The target is the YtzH-like protein from Bacillus taeanensis.

Target sequence: MNKYNLKKGVHFMPINNQDKIKLLHDLLEDHQLDCCGTASECEQIARLALSLIENGQLNYETNEILSQIKEYSISGSSHAELDTHIKNNQQYLTGWVSSLDQLT

Starting nanobody, numbered sequentially along the chain: QVQLQESGGGLVQAGGSLRLSCAASGQTSGIKFMGWFRQAPGKEREFVALISLTREYTYYADSVQGRFTISRDNAETTVYLQMNSLKPEDTAVYYCAAAERAYSGLRSGGDYWGQGTQVTVSS

Predicted starting complex, target first:
Amino acid sequence: MNKYNLKKGVHFMPINNQDKIKLLHDLLEDHQLDCCGTASECEQIARLALSLIENGQLNYETNEILSQIKEYSISGSSHAELDTHIKNNQQYLTGWVSSLDQLT
Amino acid sequence: QVQLQESGGGLVQAGGSLRLSCAASGQTSGIKFMGWFRQAPGKEREFVALISLTREYTYYADSVQGRFTISRDNAETTVYLQMNSLKPEDTAVYYCAAAERAYSGLRSGGDYWGQGTQVTVSS
């Protein structure tokens, strides 16, 4: 068995990309459900999204979602009222969480 | 309440390996994540690795990616950190952490902490 990949023909992206997407999903779901967070959390979300985009192995539609998440998180990391920022983006968070869940 | 107990720390030469263990006990049903943080003398505590107990994924700090592996044992809520290709820079007290949310597991170190175990890597 190839230790870097589960069985061939089942996965089209690296294992660590799958893990990053799942973690990104869980971080955004916390924002969606709790309507609160921190600037440092936003920095981590932005770093995850950027890392996935820079890997270059995801399709165009997924990269568009990741870019939106990155912009949301960068805005949040410097936002004077982060809880308001999160609340104002609830409809986008719902869509992003659903989209990320479908990728894993 | 959840209690965490680390074990497996010690002294090892550069390039060597160690395996840390963390056993969780008490009211563990709400714990969704376990992970490892470390603190070197005079430095801030930093994230090392995370495992989701419910969604079966792992995540690593860039400084340990490819060298460290986090894993779990379902029979008892126990998490392991296999540390390979150790460097002097890995010298630190390693803390086990447990959390109900991913945010806590990444940034604040979680809702519960162990007492730590010393890892010393000699050059």
């Amino acid at each position: 068995m190839n230790k870097y990949n589960l069985k061939k023909g089942v996965h089209f992206m690296p294992i660590n990309n799958q893990d990053k997407i799942k973690l990104l999903h869980d971080l955004l779901e916390d924002h969606q459900l709790d309507c609160c967070g921190t600037a440092s959390e936003c920095e981590q979300i932005a770093r995850l999204a950027l890392s996935l985009i820079e890997n270059g192995q995801l399709n165009y539609e997924t990269n568009e979602i990741l870019s939106q998440i990155k912009e949301y998180s960068i805005s949040g990391s410097s936002h004077a009222e982060l809880d308001t920022h999160i609340k104002n983006n609830q409809q986008y968070l719902t869509g992003w969480v659903s989209s990320l869940d479908q990728l894993t | 309440q959840v209690q965490l107990q680390e074990s497996g720390g010690g002294l090892v030469q550069a390039g060597g390996s160690l395996r840390l263990s963390c056993a969780a006990s008490g009211q563990t049903s709400g714990i969704k994540f376990m992970g490892w943080f470390r603190q070197a003398p005079g430095k801030e505590r930093e994230f090392v690795a995370l495992i989701s107990l419910t969604r079966e994924y792992t995540y690593y700090a860039d400084s340990v990616q490819g060298r460290f592996t986090i894993s779990r044992d379902n029979a008892e809520t126990t998490v392991y950190l296999q540390m390979n290709s150790l460097k002097p820079e890995d010298t630190a007290v390693y803390y086990c952490a447990a959390a109900e949310r991913a945010y806590s597991g990444l940034r604040s170190g979680g809702d519960y902490w162990g007492q730590g175990t010393q890892v010393t890597v000699s050059s």

All structures and binding effects described here come from prediction, and none has been measured.

If S104I is introduced into the binder's CDR3, binding is predicted to improve. Neither serine nor isoleucine holds a steady contact with the target, but the binder settles differently, bringing its R101 against target L33 and its Y103 against target D30. The effect is probably indirect, perhaps through the shape of the loop. This mutant becomes the current lead.

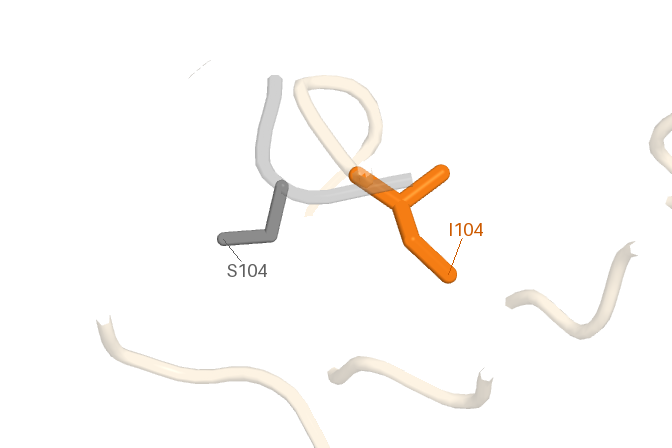
Close-up of S104I, with the old side chain gray, the new one orange and no target residue (blue in these views) near enough to draw. In every panel, a dashed line is a polar contact in that particular model; the text follows the consensus of the predictions, so the two can differ.

The predicted outcome for Y59L in CDR2, compared with the current lead, is a loss. Leucine keeps the tyrosine's contact with target L23 and adds target P14. Across the interface, however, CDR3 loses hydrogen bonds to target T38 and C36, which may outweigh the local gain. The swap is set aside.

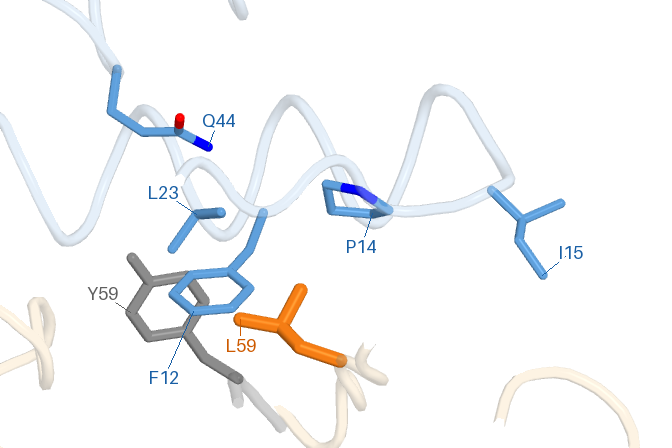
Y59L with target F12, P14, I15, L23 and Q44.

Following R107V in CDR3, the modelled complex is much less stable. The arginine forms salt bridges with target D34 and E41 and a hydrogen bond to the backbone of target C36. Valine, short and uncharged, can make none of these and only meets target G9 as the binder moves. This acidic patch appears to favor a long, positive side chain, and R107 stays.

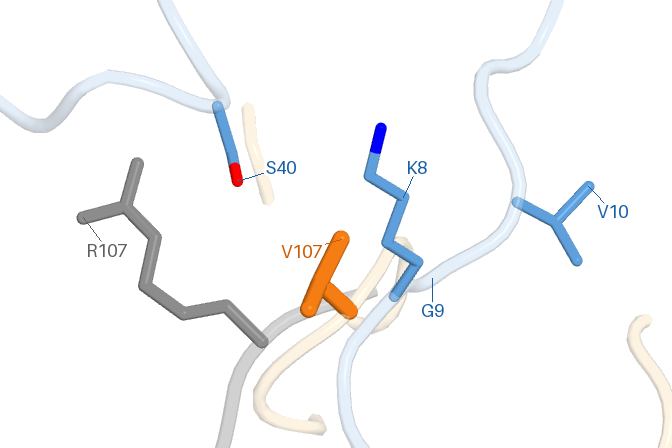
R107V with target K8, G9, V10 and S40, the old binder laid onto the new pose.

With T58L in CDR2, binding is expected to weaken sharply. Threonine only grazes target D19, and leucine has no lasting contact in the altered pose. So small a change in contacts does not explain the result. The lead keeps T58.

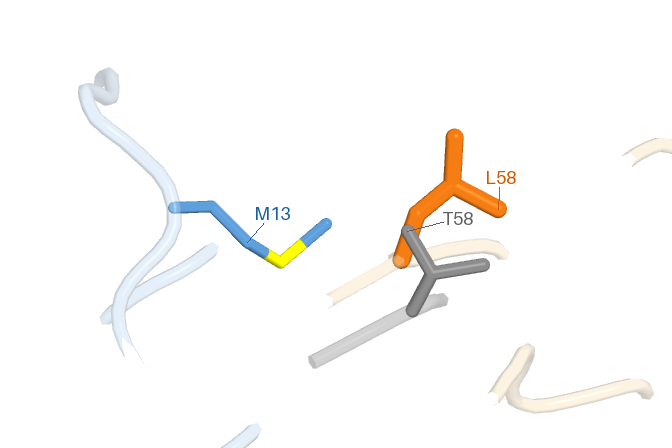
T58L beside target M13.

For R101L in CDR3, the computed outcome is a large loss. The arginine lies against target D30 and L33 and forms salt bridges with target D30 and D34. With leucine, the binder cannot be placed reliably on the target, which suggests that a hydrophobic side chain is no substitute for the charge pairing. R101 is retained.

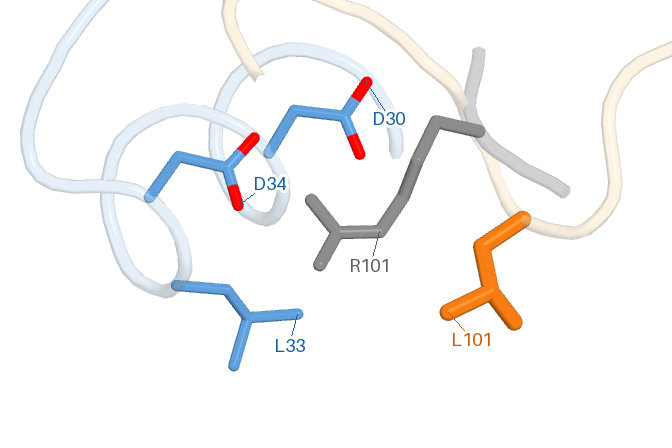
R101L with target D30, L33 and D34, the mutant laid onto the earlier design's pose.

After F33L in CDR1, the complex is predicted to be about as stable as before. The phenylalanine rests against target D26, whereas leucine has no steady partner. The binder repositions, losing some contacts while its K32 pairs with target D30 and its framework F37 reaches target V10. These changes may cancel out, and the lead is unchanged.

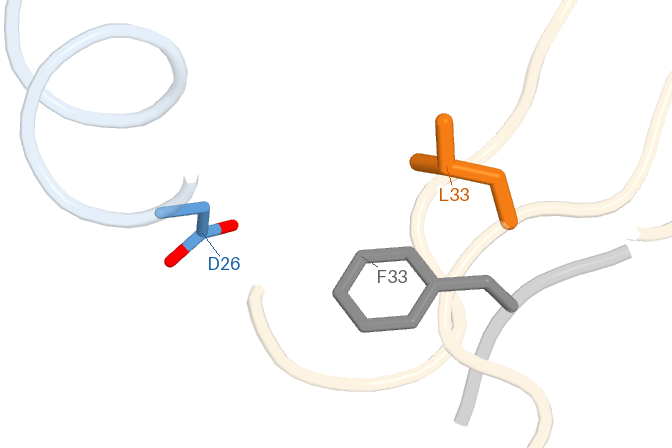
F33L beside target D26.

If Y59L/E100R is introduced, predicted binding stays about the same. Binder position 59 trades target L23 for F12 and P14. In CDR3, E100 has no steady contact and its arginine replacement just brushes target D30. Since Y59L alone is a predicted loss, E100R seems to compensate, perhaps by putting a positive charge in place of a negative one near an acidic surface. The pair is not adopted.

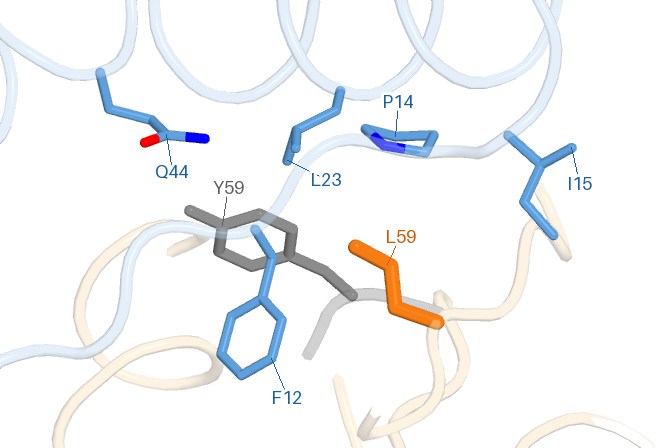
Y59L in the Y59L/E100R mutant, with target F12, P14, I15, L23 and Q44.

The modelled outcome for Y57F in CDR2 is a heavy loss. The tyrosine sits against target D19, K22 and L23 and hydrogen-bonds to target D26. Phenylalanine lacks only the hydroxyl, yet the mutant has no dependable binding arrangement. That hydrogen bond is likely an anchor, and Y57 remains.

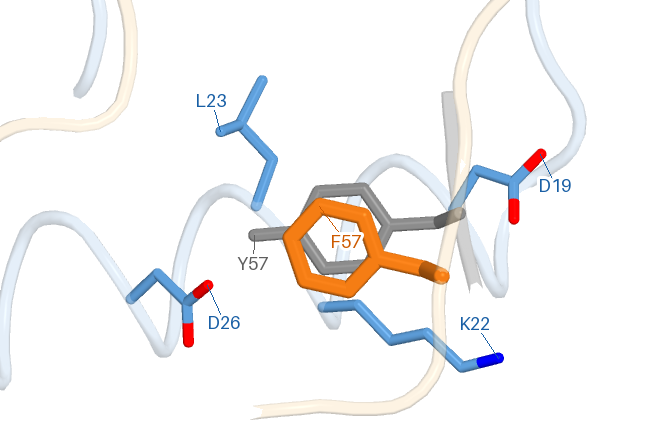
Y57F with target D19, K22, L23 and D26.

Following Y59L/L106D, the predicted complex is more stable. Binder L59 covers target F12 and P14 as well as L23, a hydrophobic group that suits leucine. In CDR3, L106 touches target E41 and makes a backbone hydrogen bond to target T38, while aspartate has no steady contact. In the new pose, binder K32 pairs with target D30, and binder R101 reaches target E41 and the C36 backbone. The comparison with Y59L alone suggests that L106D tips the balance indirectly, though it is never tested by itself. Both swaps enter the current lead.

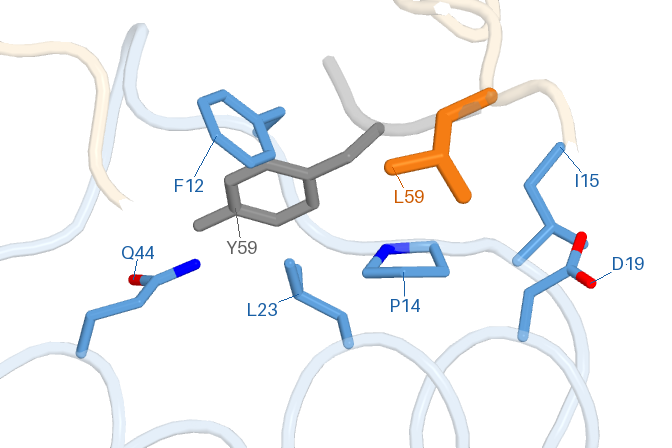
Y59L in the Y59L/L106D mutant, with target F12, P14, I15, D19, L23 and Q44.

If A102P goes into CDR3, binding is expected to fall steeply. Alanine nestles against target D26 and L27, and its backbone hydrogen-bonds to target D30. Proline keeps only the L27 contact, and the binder moves. Proline has no backbone NH to donate and restricts the loop, either of which could account for the result. A102 stays.

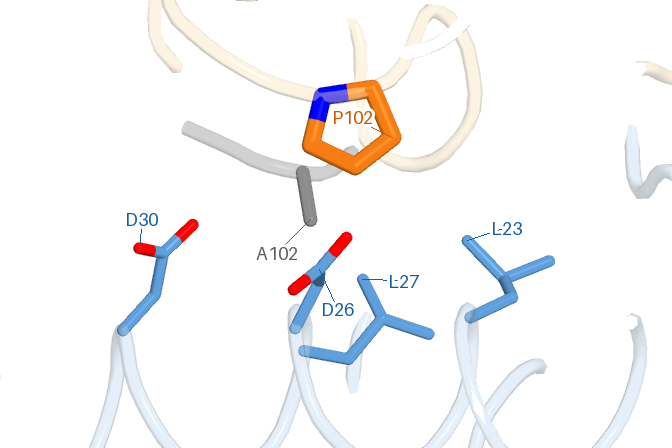
A102P with target L23, D26, L27 and D30.

Against the current lead, the computed outcome for Y57F/Y103F is a large loss. Binder F57 still lies along target K22 and L23 but lacks the hydrogen bond to target D26. In CDR3, F103 keeps the tyrosine's contacts with target S40, E41 and Q44 and adds H11, F12 and L27. The earlier Y57F result makes that swap the likelier cause, although Y103F is not tested separately. Neither is kept.

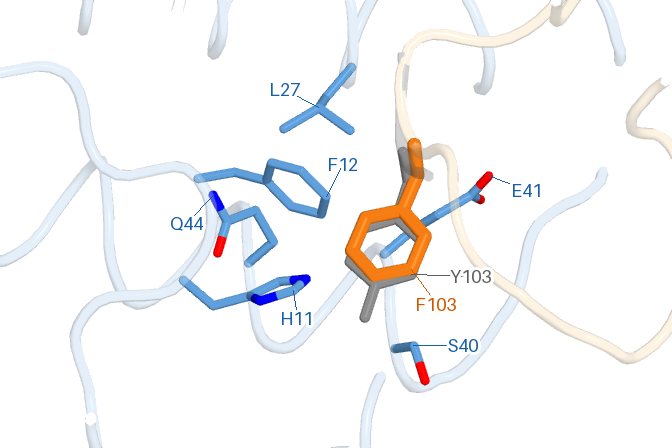
Y103F in the Y57F/Y103F mutant, with target H11, F12, L27, S40, E41 and Q44.

After A99S at the base of CDR3, the modelled complex is more stable. Neither residue is in steady contact with the target. Elsewhere, binder Y103 now touches target V10 and hydrogen-bonds to its backbone, and binder F33 meets target L23. Serine may help by adjusting how the loop sits. The swap joins the current lead.

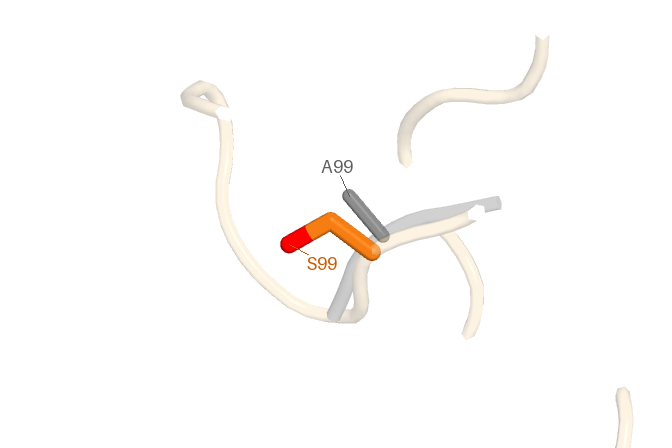
A99S, with no target residue close enough to be drawn.

With F33E in CDR1, binding is predicted to weaken greatly. Phenylalanine now rests on target L23, which glutamate hardly reaches, and binder F37 and Y103 both lose target V10. Leucine was tolerated here in an earlier lead, so the likely problem is a negative charge beside a hydrophobic residue on an acidic helix. F33 is retained.

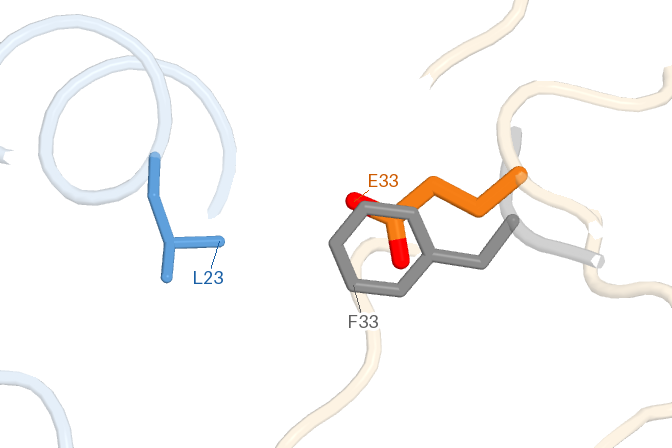
F33E beside target L23.

The predicted outcome for Y103S in CDR3 is a major loss. The tyrosine spans target V10, F12, S40, E41 and Q44 and hydrogen-bonds to the V10 backbone. Serine is left with only target E41, to which it forms a hydrogen bond. It is probably too small to fill the space between the target's loop and helix, so the lead keeps Y103.

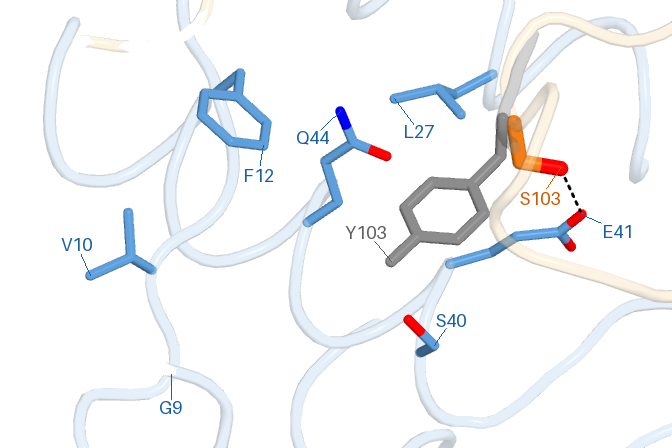
Y103S with target G9, V10, F12, L27, S40, E41 and Q44.

Following D106G in CDR3, the computed complex is about equally stable. In the current lead the aspartate touches target T38 and hydrogen-bonds to it, whereas glycine only skims target S40. The T38 contact therefore looks dispensable, and the earlier gain may owe more to removing leucine than to adding aspartate. D106 stays in place.

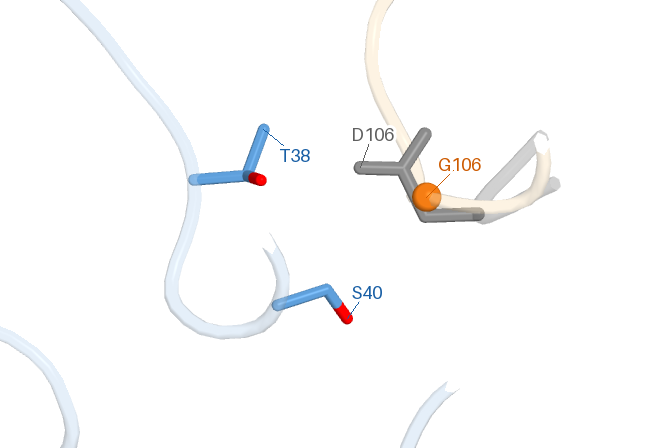
D106G with target T38 and S40.

If R101E is introduced into CDR3, binding is expected to weaken drastically. The arginine lies against target D30, forms salt bridges with target D34 and E41, and hydrogen-bonds to the target C36 backbone. With glutamate, no trustworthy placement of the binder emerges. Repulsion is plausible, but since leucine also fares badly, losing the arginine may be enough. The swap is dropped.

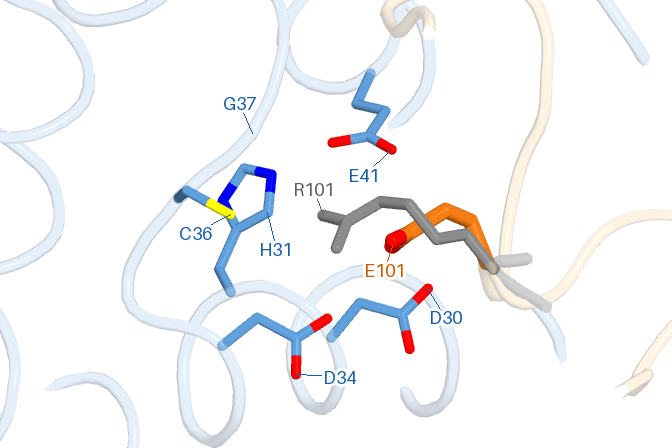
R101E with target D30, H31, D34, C36, G37 and E41, the mutant laid onto the earlier design's pose.

The best design overall carries Y59L/A99S/S104I/L106D. It is predicted to bind far better than the starting nanobody, with a confidently modelled interface.

Final sequence: QVQLQESGGGLVQAGGSLRLSCAASGQTSGIKFMGWFRQAPGKEREFVALISLTREYTLYADSVQGRFTISRDNAETTVYLQMNSLKPEDTAVYYCAASERAYIGDRSGGDYWGQGTQVTVSS

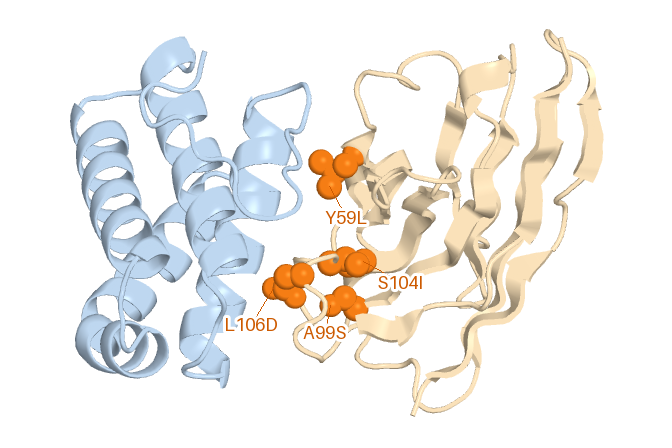
The whole final complex, with the target pale blue, the binder pale orange and the side chains that differ from the start as orange spheres.

The predictions favor a binder that meets this target's acidic residues with positive charges and hydrogen-bond donors. Arginine at binder position 101 serves target D34 and E41, while binder K32 and R55 pair with target D30 and D26. R107 also matters in the earlier lead where it is tested, although it is not among the final contacts. Target D26 appears to need the hydroxyl of binder Y57, and target D30 the free backbone NH of binder A102.

Around the target's hydrophobic residues, the predictions favor a large aromatic side chain at binder position 103 for target V10 and F12, and a nonpolar one at 33 for target L23. Leucine at 59 fits target F12 and P14, but comes out ahead only alongside L106D, at a position that also accepts glycine. S99 and I104 seem to help without touching the target. The swaps to avoid are those that remove the arginine at 101 or 107, strip the hydroxyl from 57, shrink 103 to serine, or put glutamate at 33, proline at 102 or leucine at 58.